# Mutating a minibinder against an ArsR family regulator

The target is an archaeal ArsR family transcriptional regulator, or possibly one domain of it.

Target sequence: MAKTLTEPDAERFVIELLRMRGPMTTREIEEIAQKEGKRCPDETVLFLTKLRSKGIIKGEISEERRGWVWSI

Starting binder sequence: SVEETKEEVEDLIDIVNEPLRGLMKLQRKLDRVTDRAMDANSKKSKEIFKIYAEISLKIMGKADKLFSIKEKLEEILELLS

In silico complex, binder last:
Amino acid sequence: MAKTLTEPDAERFVIELLRMRGPMTTREIEEIAQKEGKRCPDETVLFLTKLRSKGIIKGEISEERRGWVWSI
Amino acid sequence: SVEETKEEVEDLIDIVNEPLRGLMKLQRKLDRVTDRAMDANSKKSKEIFKIYAEISLKIMGKADKLFSIKEKLEEILELLS
């Protein structure tokens, strides 16, 4: 069962993941979080959108990846 | 009382969270449906994705505005602390 991360822990998780692996789709981020038994404090896309609105991460739409791609 | 007012501001923040969750639910379903539509009609795949991108940008713009409203409400809550 996945454990819901606190907001600071989830932010750190996302930043470190994007730093290590580069740009990732929402689905890719969700899949890794799930494999590690982790969950963002809300829906993953909502949490990522919040980080983007704060300027902590970037987001762009990719036809190749068929969706939003998040990056540092 | 100050405590009652803080609770009222927290209620306003909860009200803003509802449409935010709705927009993200729409985005998730749009992602899934668009992916299926592009596979089902590969000849129009680029056109389908263009429409997806237009909708997705509108969803994100609305989410940005709602997050901005929520940040301002949080500022009020801090001033009451």

Every gain, loss or lack of change described here is a computational estimate rather than a measurement, and so is every structure.

## Trial 1: K to E at position 70

What happens to binding when K becomes E at binder position 70?

Prediction: It likely goes up. K70, on the binder's second helix, holds a positive charge close to the target's positive K50. E70 forms a salt bridge there instead, so the gain probably comes from turning repulsion into attraction. Other contacts shift too: binder L20 meets target L46, and binder S56 trades packing for a hydrogen bond with target W68. This variant becomes the current lead.

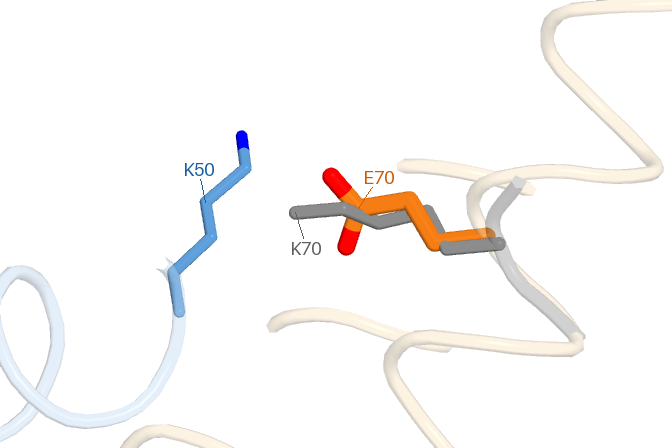
K to E at position 70 beside target K50, with the old side chain in gray, the new one in orange and the target in blue. Here and below, any dashes link polar atoms that lie close in one sampled model; a bond that most other predictions lack is treated as absent in the text.

## Trial 2: K to S at position 46 and M to F at position 60

With these two mutations, does the binder attach better than the current lead?

Prediction: No, it is expected to attach less well. Both sites are on the second helix. Binder S46 replaces a salt bridge to target E63 with a hydrogen bond. Binder F60 keeps the methionine's contacts with target T49 and W68 and also reaches target W70, but binder M24 loses touch with T49. This trial alone cannot separate the two effects, and neither mutation is kept.

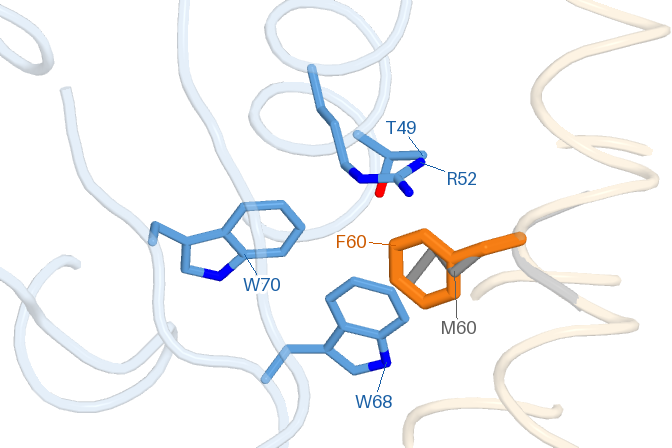
M to F at position 60, with target T49, R52, W68 and W70.

## Trial 3: M to L at position 24

Might the variant with L at position 24 bind more poorly?

Prediction: Yes, much poorer binding is expected. From the first helix, binder M24 rests against target V45, L46 and T49. Leucine keeps V45 and L46 but touches target E43 in place of T49, and binder R21 and R28 lose packing contacts. Both side chains are hydrophobic, so shape probably matters: long, flexible methionine seems to fit where branched leucine does not. M24 stays.

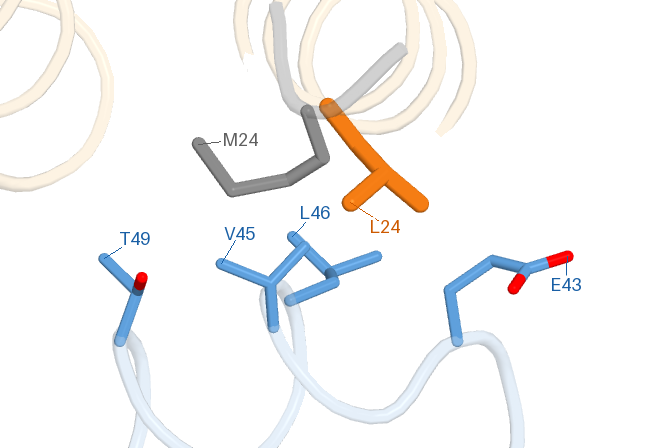
M to L at position 24, with target E43, V45, L46 and T49.

## Trial 4: A to S at position 53 and F to K at position 67

How does binding respond to this pair of mutations on the second helix?

Prediction: It likely drops sharply. In the current lead, binder A53 touches target I61, and binder F67 lies across L46, T49, K50 and S53 of a target helix. The variant cannot be placed reliably on the target, so its contacts are unknown. Both mutations make nonpolar sites more polar, and the new lysine might repel target K50. Both are discarded.

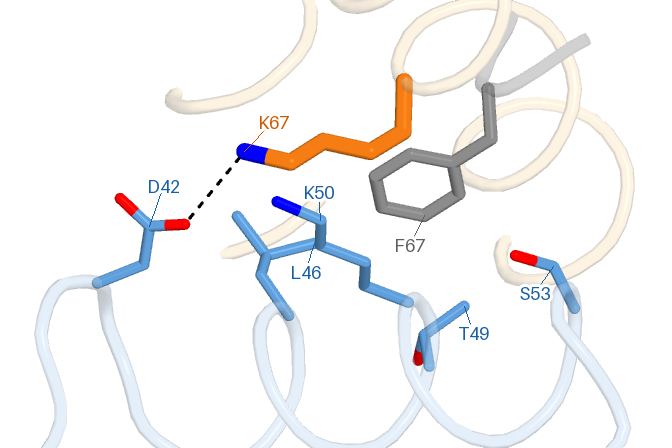
F to K at position 67, with target D42, L46, T49, K50 and S53.

## Trial 5: K to S at position 46

Could you say whether this mutation, made alone, helps the binder attach?

Prediction: No, it should attach about as before. Binder S46 makes a hydrogen bond to E63 in a target loop, where K46 makes a salt bridge, so the positive charge appears dispensable. This points to the mutation at position 60 as the likely problem in trial 2. The current lead keeps K46.

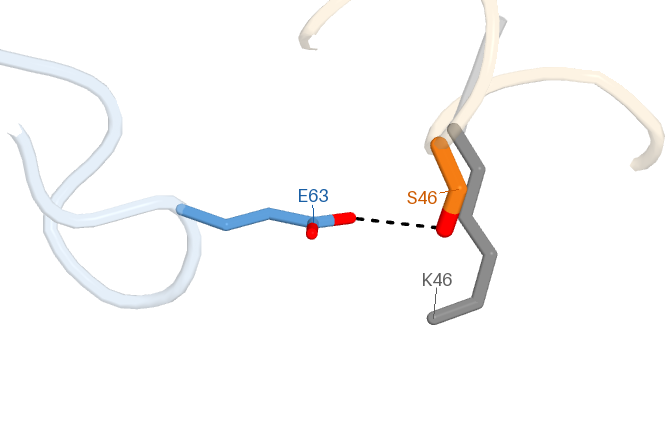
K to S at position 46, with target E63.

## Trial 6: Y to T at position 52

Might T in place of Y at position 52 weaken binding?

Prediction: Yes, weaker binding is expected. Binder Y52, on the second helix, lies against G67 in a target strand. Glycine leaves the backbone exposed for a broad ring to cover, and threonine, which makes no lasting target contact, is probably too short. New contacts between binder Q27 and target W68 apparently do not compensate. Y52 stays.

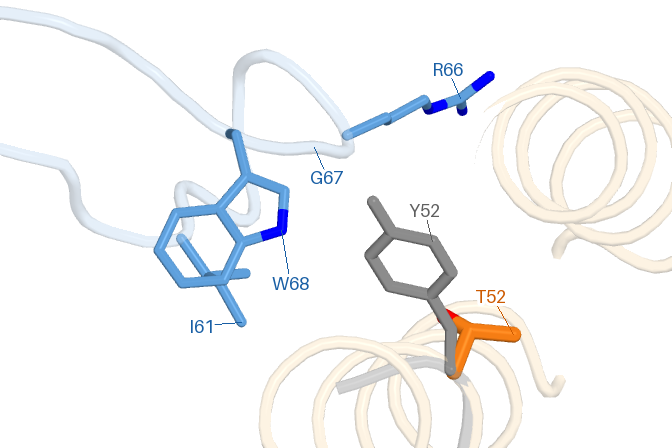
Y to T at position 52, with target I61, R66, G67 and W68.

## Trial 7: R to P at position 28 and F to N at position 67

What happens to binding with one mutation on each helix?

Prediction: It likely goes down. Binder P28 gives up the arginine's salt bridge to target E43 and only grazes target V45. Proline also tends to disturb helices. Binder N67 still meets target K50 and S53 but loses the ring's contacts with target L46 and T49. Either mutation could explain the decline, and neither is carried forward.

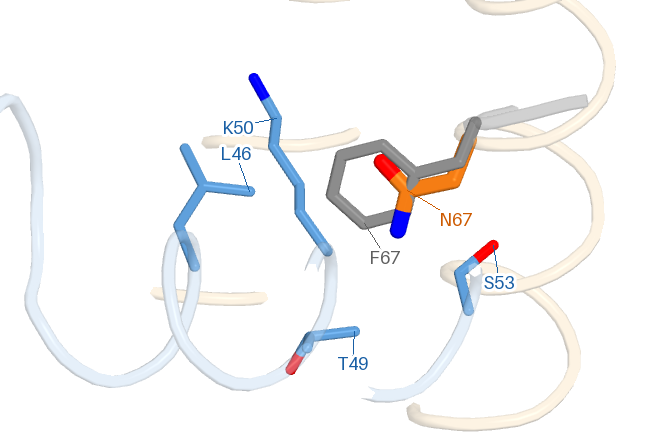
F to N at position 67, with target L46, T49, K50 and S53.

## Trial 8: Y to F at position 52 and F to S at position 67

Does the binder attach better once these two aromatic positions change?

Prediction: No, it is expected to attach far less well. Binder F52 lacks only the tyrosine's hydroxyl, yet no longer rests steadily on target G67. Binder S67 just brushes target K50 and S53, leaving most of the ring's former contacts unmade. That lost packing is a plausible cause, though the two effects cannot be separated. The current lead stands.

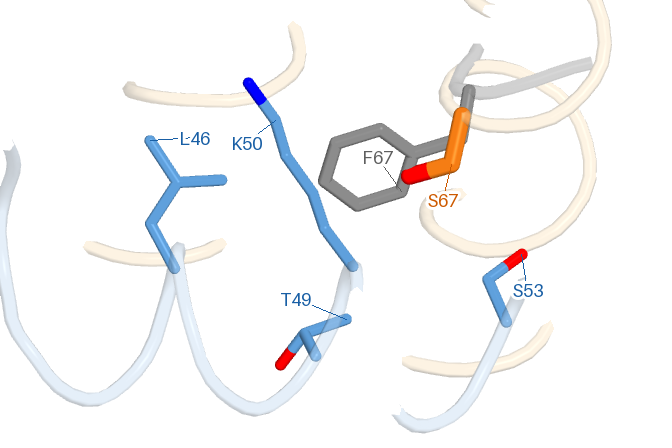
F to S at position 67, with target L46, T49, K50 and S53.

## Trial 9: F to K at position 49 and D to Y at position 64

Should we expect poorer binding from this pair on the second helix?

Prediction: Yes, it should be much poorer. In the current lead, binder F49 nestles against target I61, S62, E63 and R66, and binder D64 forms a salt bridge with target R52. The variant removes both that ring and that negative charge, and no reliable bound arrangement emerges. Either loss may matter, and both mutations are dropped.

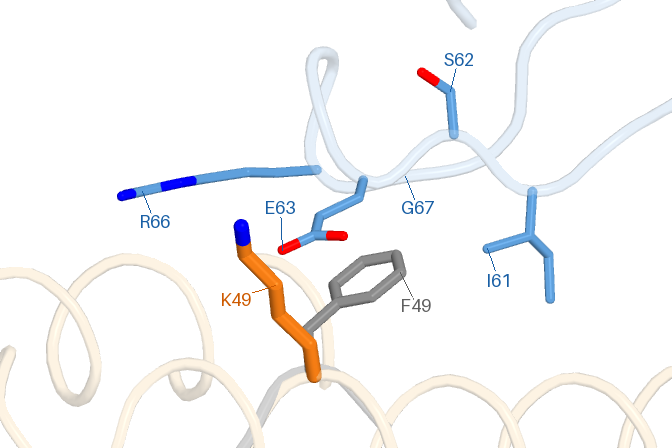
F to K at position 49, with the variant laid onto the earlier design's pose beside target I61, S62, E63, R66 and G67.

## Trial 10: F to N at position 49

What does N in place of F at position 49 do to binding?

Prediction: Binding likely goes down. Binder N49 touches only target E63, losing target I61, S62 and R66, although binder Y52 picks up a contact with I61. A small polar amide probably cannot cover this strand and loop surface as a phenyl ring does. F49 stays.

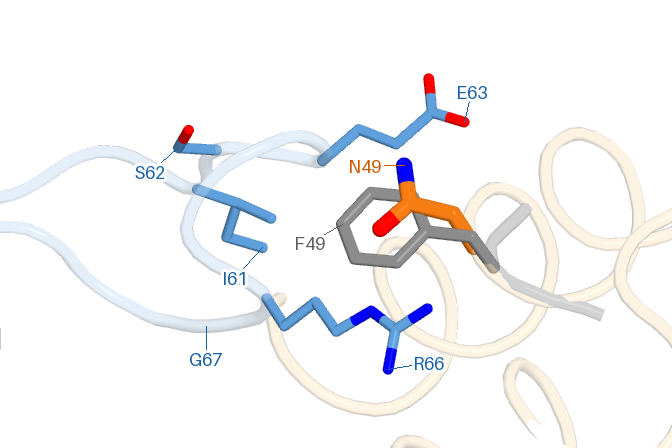
F to N at position 49, with target I61, S62, E63, R66 and G67.

## Trial 11: K to H at position 46

With H at position 46, does the binder attach better than the current lead?

Prediction: Yes, it should attach better. Binder H46 gives up the salt bridge to target E63 but both hydrogen-bonds to that residue and packs against it. Serine offers the hydrogen bond alone and changes little, so the extra surface of the histidine ring probably supplies the gain. This variant, carrying H46 and E70, becomes the current lead.

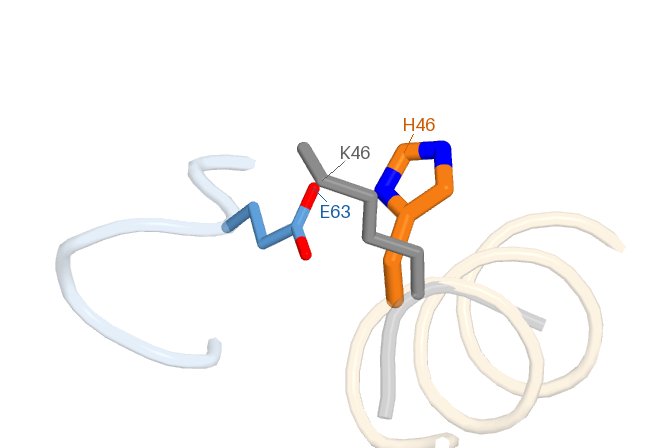
K to H at position 46, with target E63.

## Trial 12: F to S at position 49

Might the variant with S at position 49 bind more poorly?

Prediction: Yes, far poorer binding is expected. The variant has no dependable placement on the target, so the serine's contacts cannot be read. It is presumably too small to fill the space binder F49 occupies against target I61, S62, E63 and R66. So large an effect from one mutation suggests that F49 is an anchor, and it stays.

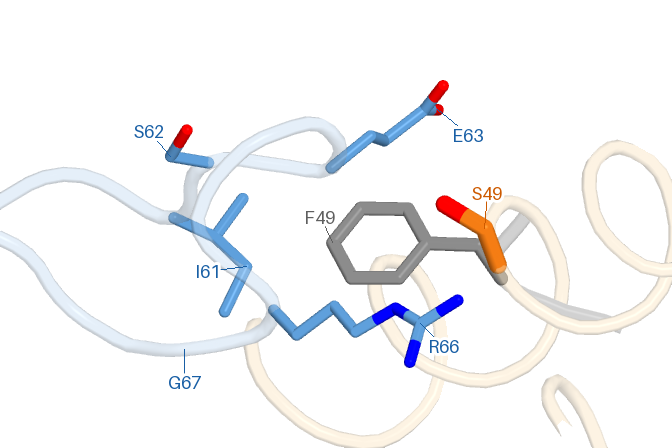
F to S at position 49, with target I61, S62, E63, R66 and G67.

## Trial 13: L to E at position 20 and F to R at position 49

What happens to binding when these two nonpolar residues become charged?

Prediction: It likely falls steeply. In the current lead, binder L20 on the first helix only skims target L46, while binder F49 covers the patch around target I61. The variant's bound structure is too uncertain to interpret. The other results at position 49 cast suspicion on the loss of the ring, but E20 may contribute. Neither mutation is kept.

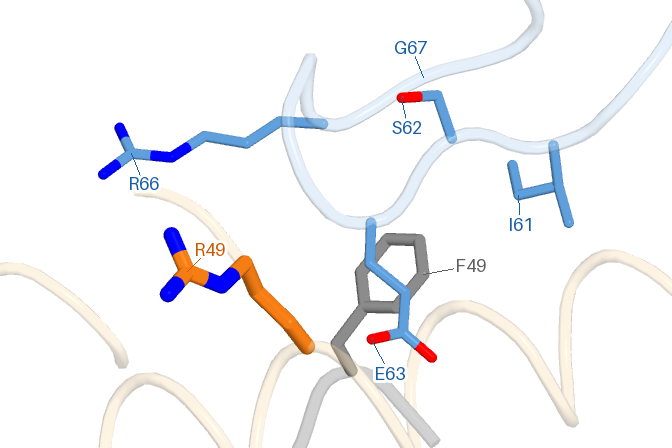
F to R at position 49, with target I61, S62, E63, R66 and G67.

## Trial 14: M to H at position 38

Could you say whether H at position 38 improves attachment?

Prediction: No, the binder should attach less well. Binder M38, on the first helix, leans on target R66. Histidine keeps that contact and adds a hydrogen bond, but binder F49 loses its own packing against R66. The new bond may be worth less than the packing it disturbs. M38 stays.

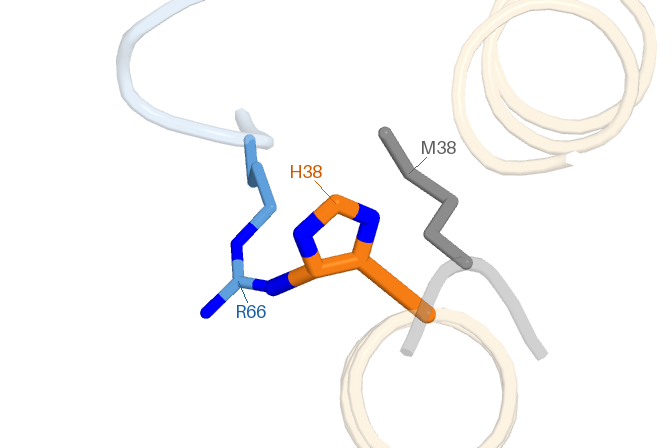
M to H at position 38, with target R66.

## Trial 15: N to Y at position 17 and R to K at position 28

Might these two mutations on the first helix weaken binding?

Prediction: No; the variant should bind far better. Binder N17 has no stable target contact, whereas Y17 packs against target L46 and hydrogen-bonds to target K50, a combination that suits a ring bearing a hydroxyl. Binder K28 preserves the arginine's salt bridge to target E43 and its contact with target V45. The new contacts offer a plausible explanation, but neither mutation is tested alone, so the gain belongs to the pair. Both join the current lead.

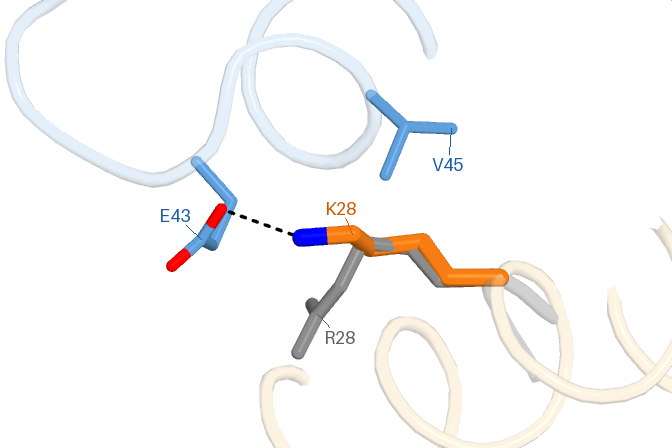
R to K at position 28, with target E43 and V45.

## Trial 16: M to F at position 60

What happens to binding when this is the only mutation made to the current lead?

Prediction: It likely goes down. Binder F60 keeps target T49 and W68 and adds target W70, while binder M24 loses T49, just as in trial 2. The rigid ring may disturb the neighboring methionine's fit. Even with a new salt bridge from binder E74 to target K50, the variant falls short, and M60 stays.

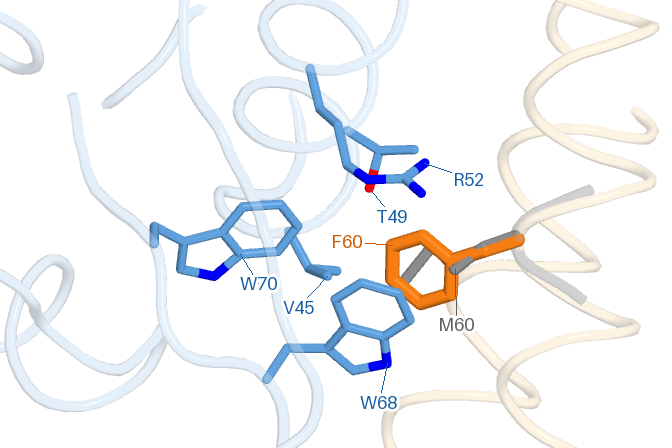
M to F at position 60, with target V45, T49, R52, W68 and W70.

## The best design

The best design comes from trial 15. It carries N to Y at position 17, R to K at position 28, K to H at position 46 and K to E at position 70. It is predicted to bind far better than the starting design, and its interface is modelled with confidence.

Final sequence: SVEETKEEVEDLIDIVYEPLRGLMKLQKKLDRVTDRAMDANSKKSHEIFKIYAEISLKIMGKADKLFSIEEKLEEILELLS

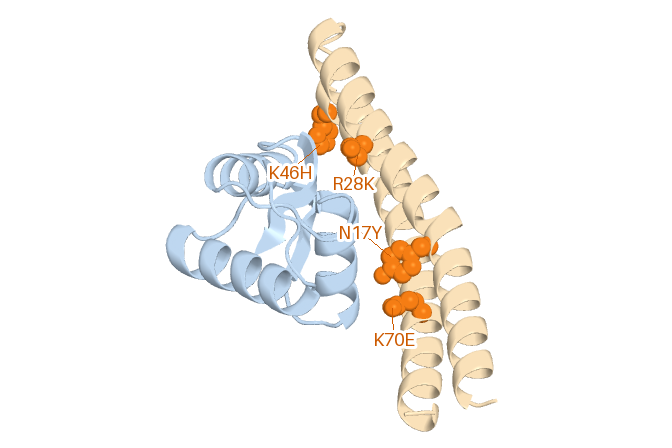
The whole final complex, with the target in pale blue, the binder in pale orange and the side chains that differ from the start as orange spheres.

## What does this target want from a binder?

The predictions favor well-fitted packing on two target surfaces. Against the target's strands, they favor aromatic rings: binder F49 by target I61 and R66, and binder Y52 over target G67. Against the target helix, they favor flexible M24 and aromatic F67 on the binder, though F67 is only ever changed alongside another residue. Binder Y17, favored together with K28, extends this surface at target L46 and K50. Methionine is also preferred to the rings tried at binder positions 38 and 60.

Around this packing, the predictions favor an acid at binder position 70, facing target K50, and a histidine at position 46 that both packs and hydrogen-bonds with target E63. The best model also pairs binder R21 and K28 with target D42 and E43, binder D35 and D39 with target R66, and binder D64 with target R52, although no trial isolates those salt bridges.

The predictions argue against a positive charge facing target K50, small or polar replacements for the binder's rings at positions 49, 52 and 67, and leucine at position 24. They also caution against gaining a contact at the expense of a neighbor's packing.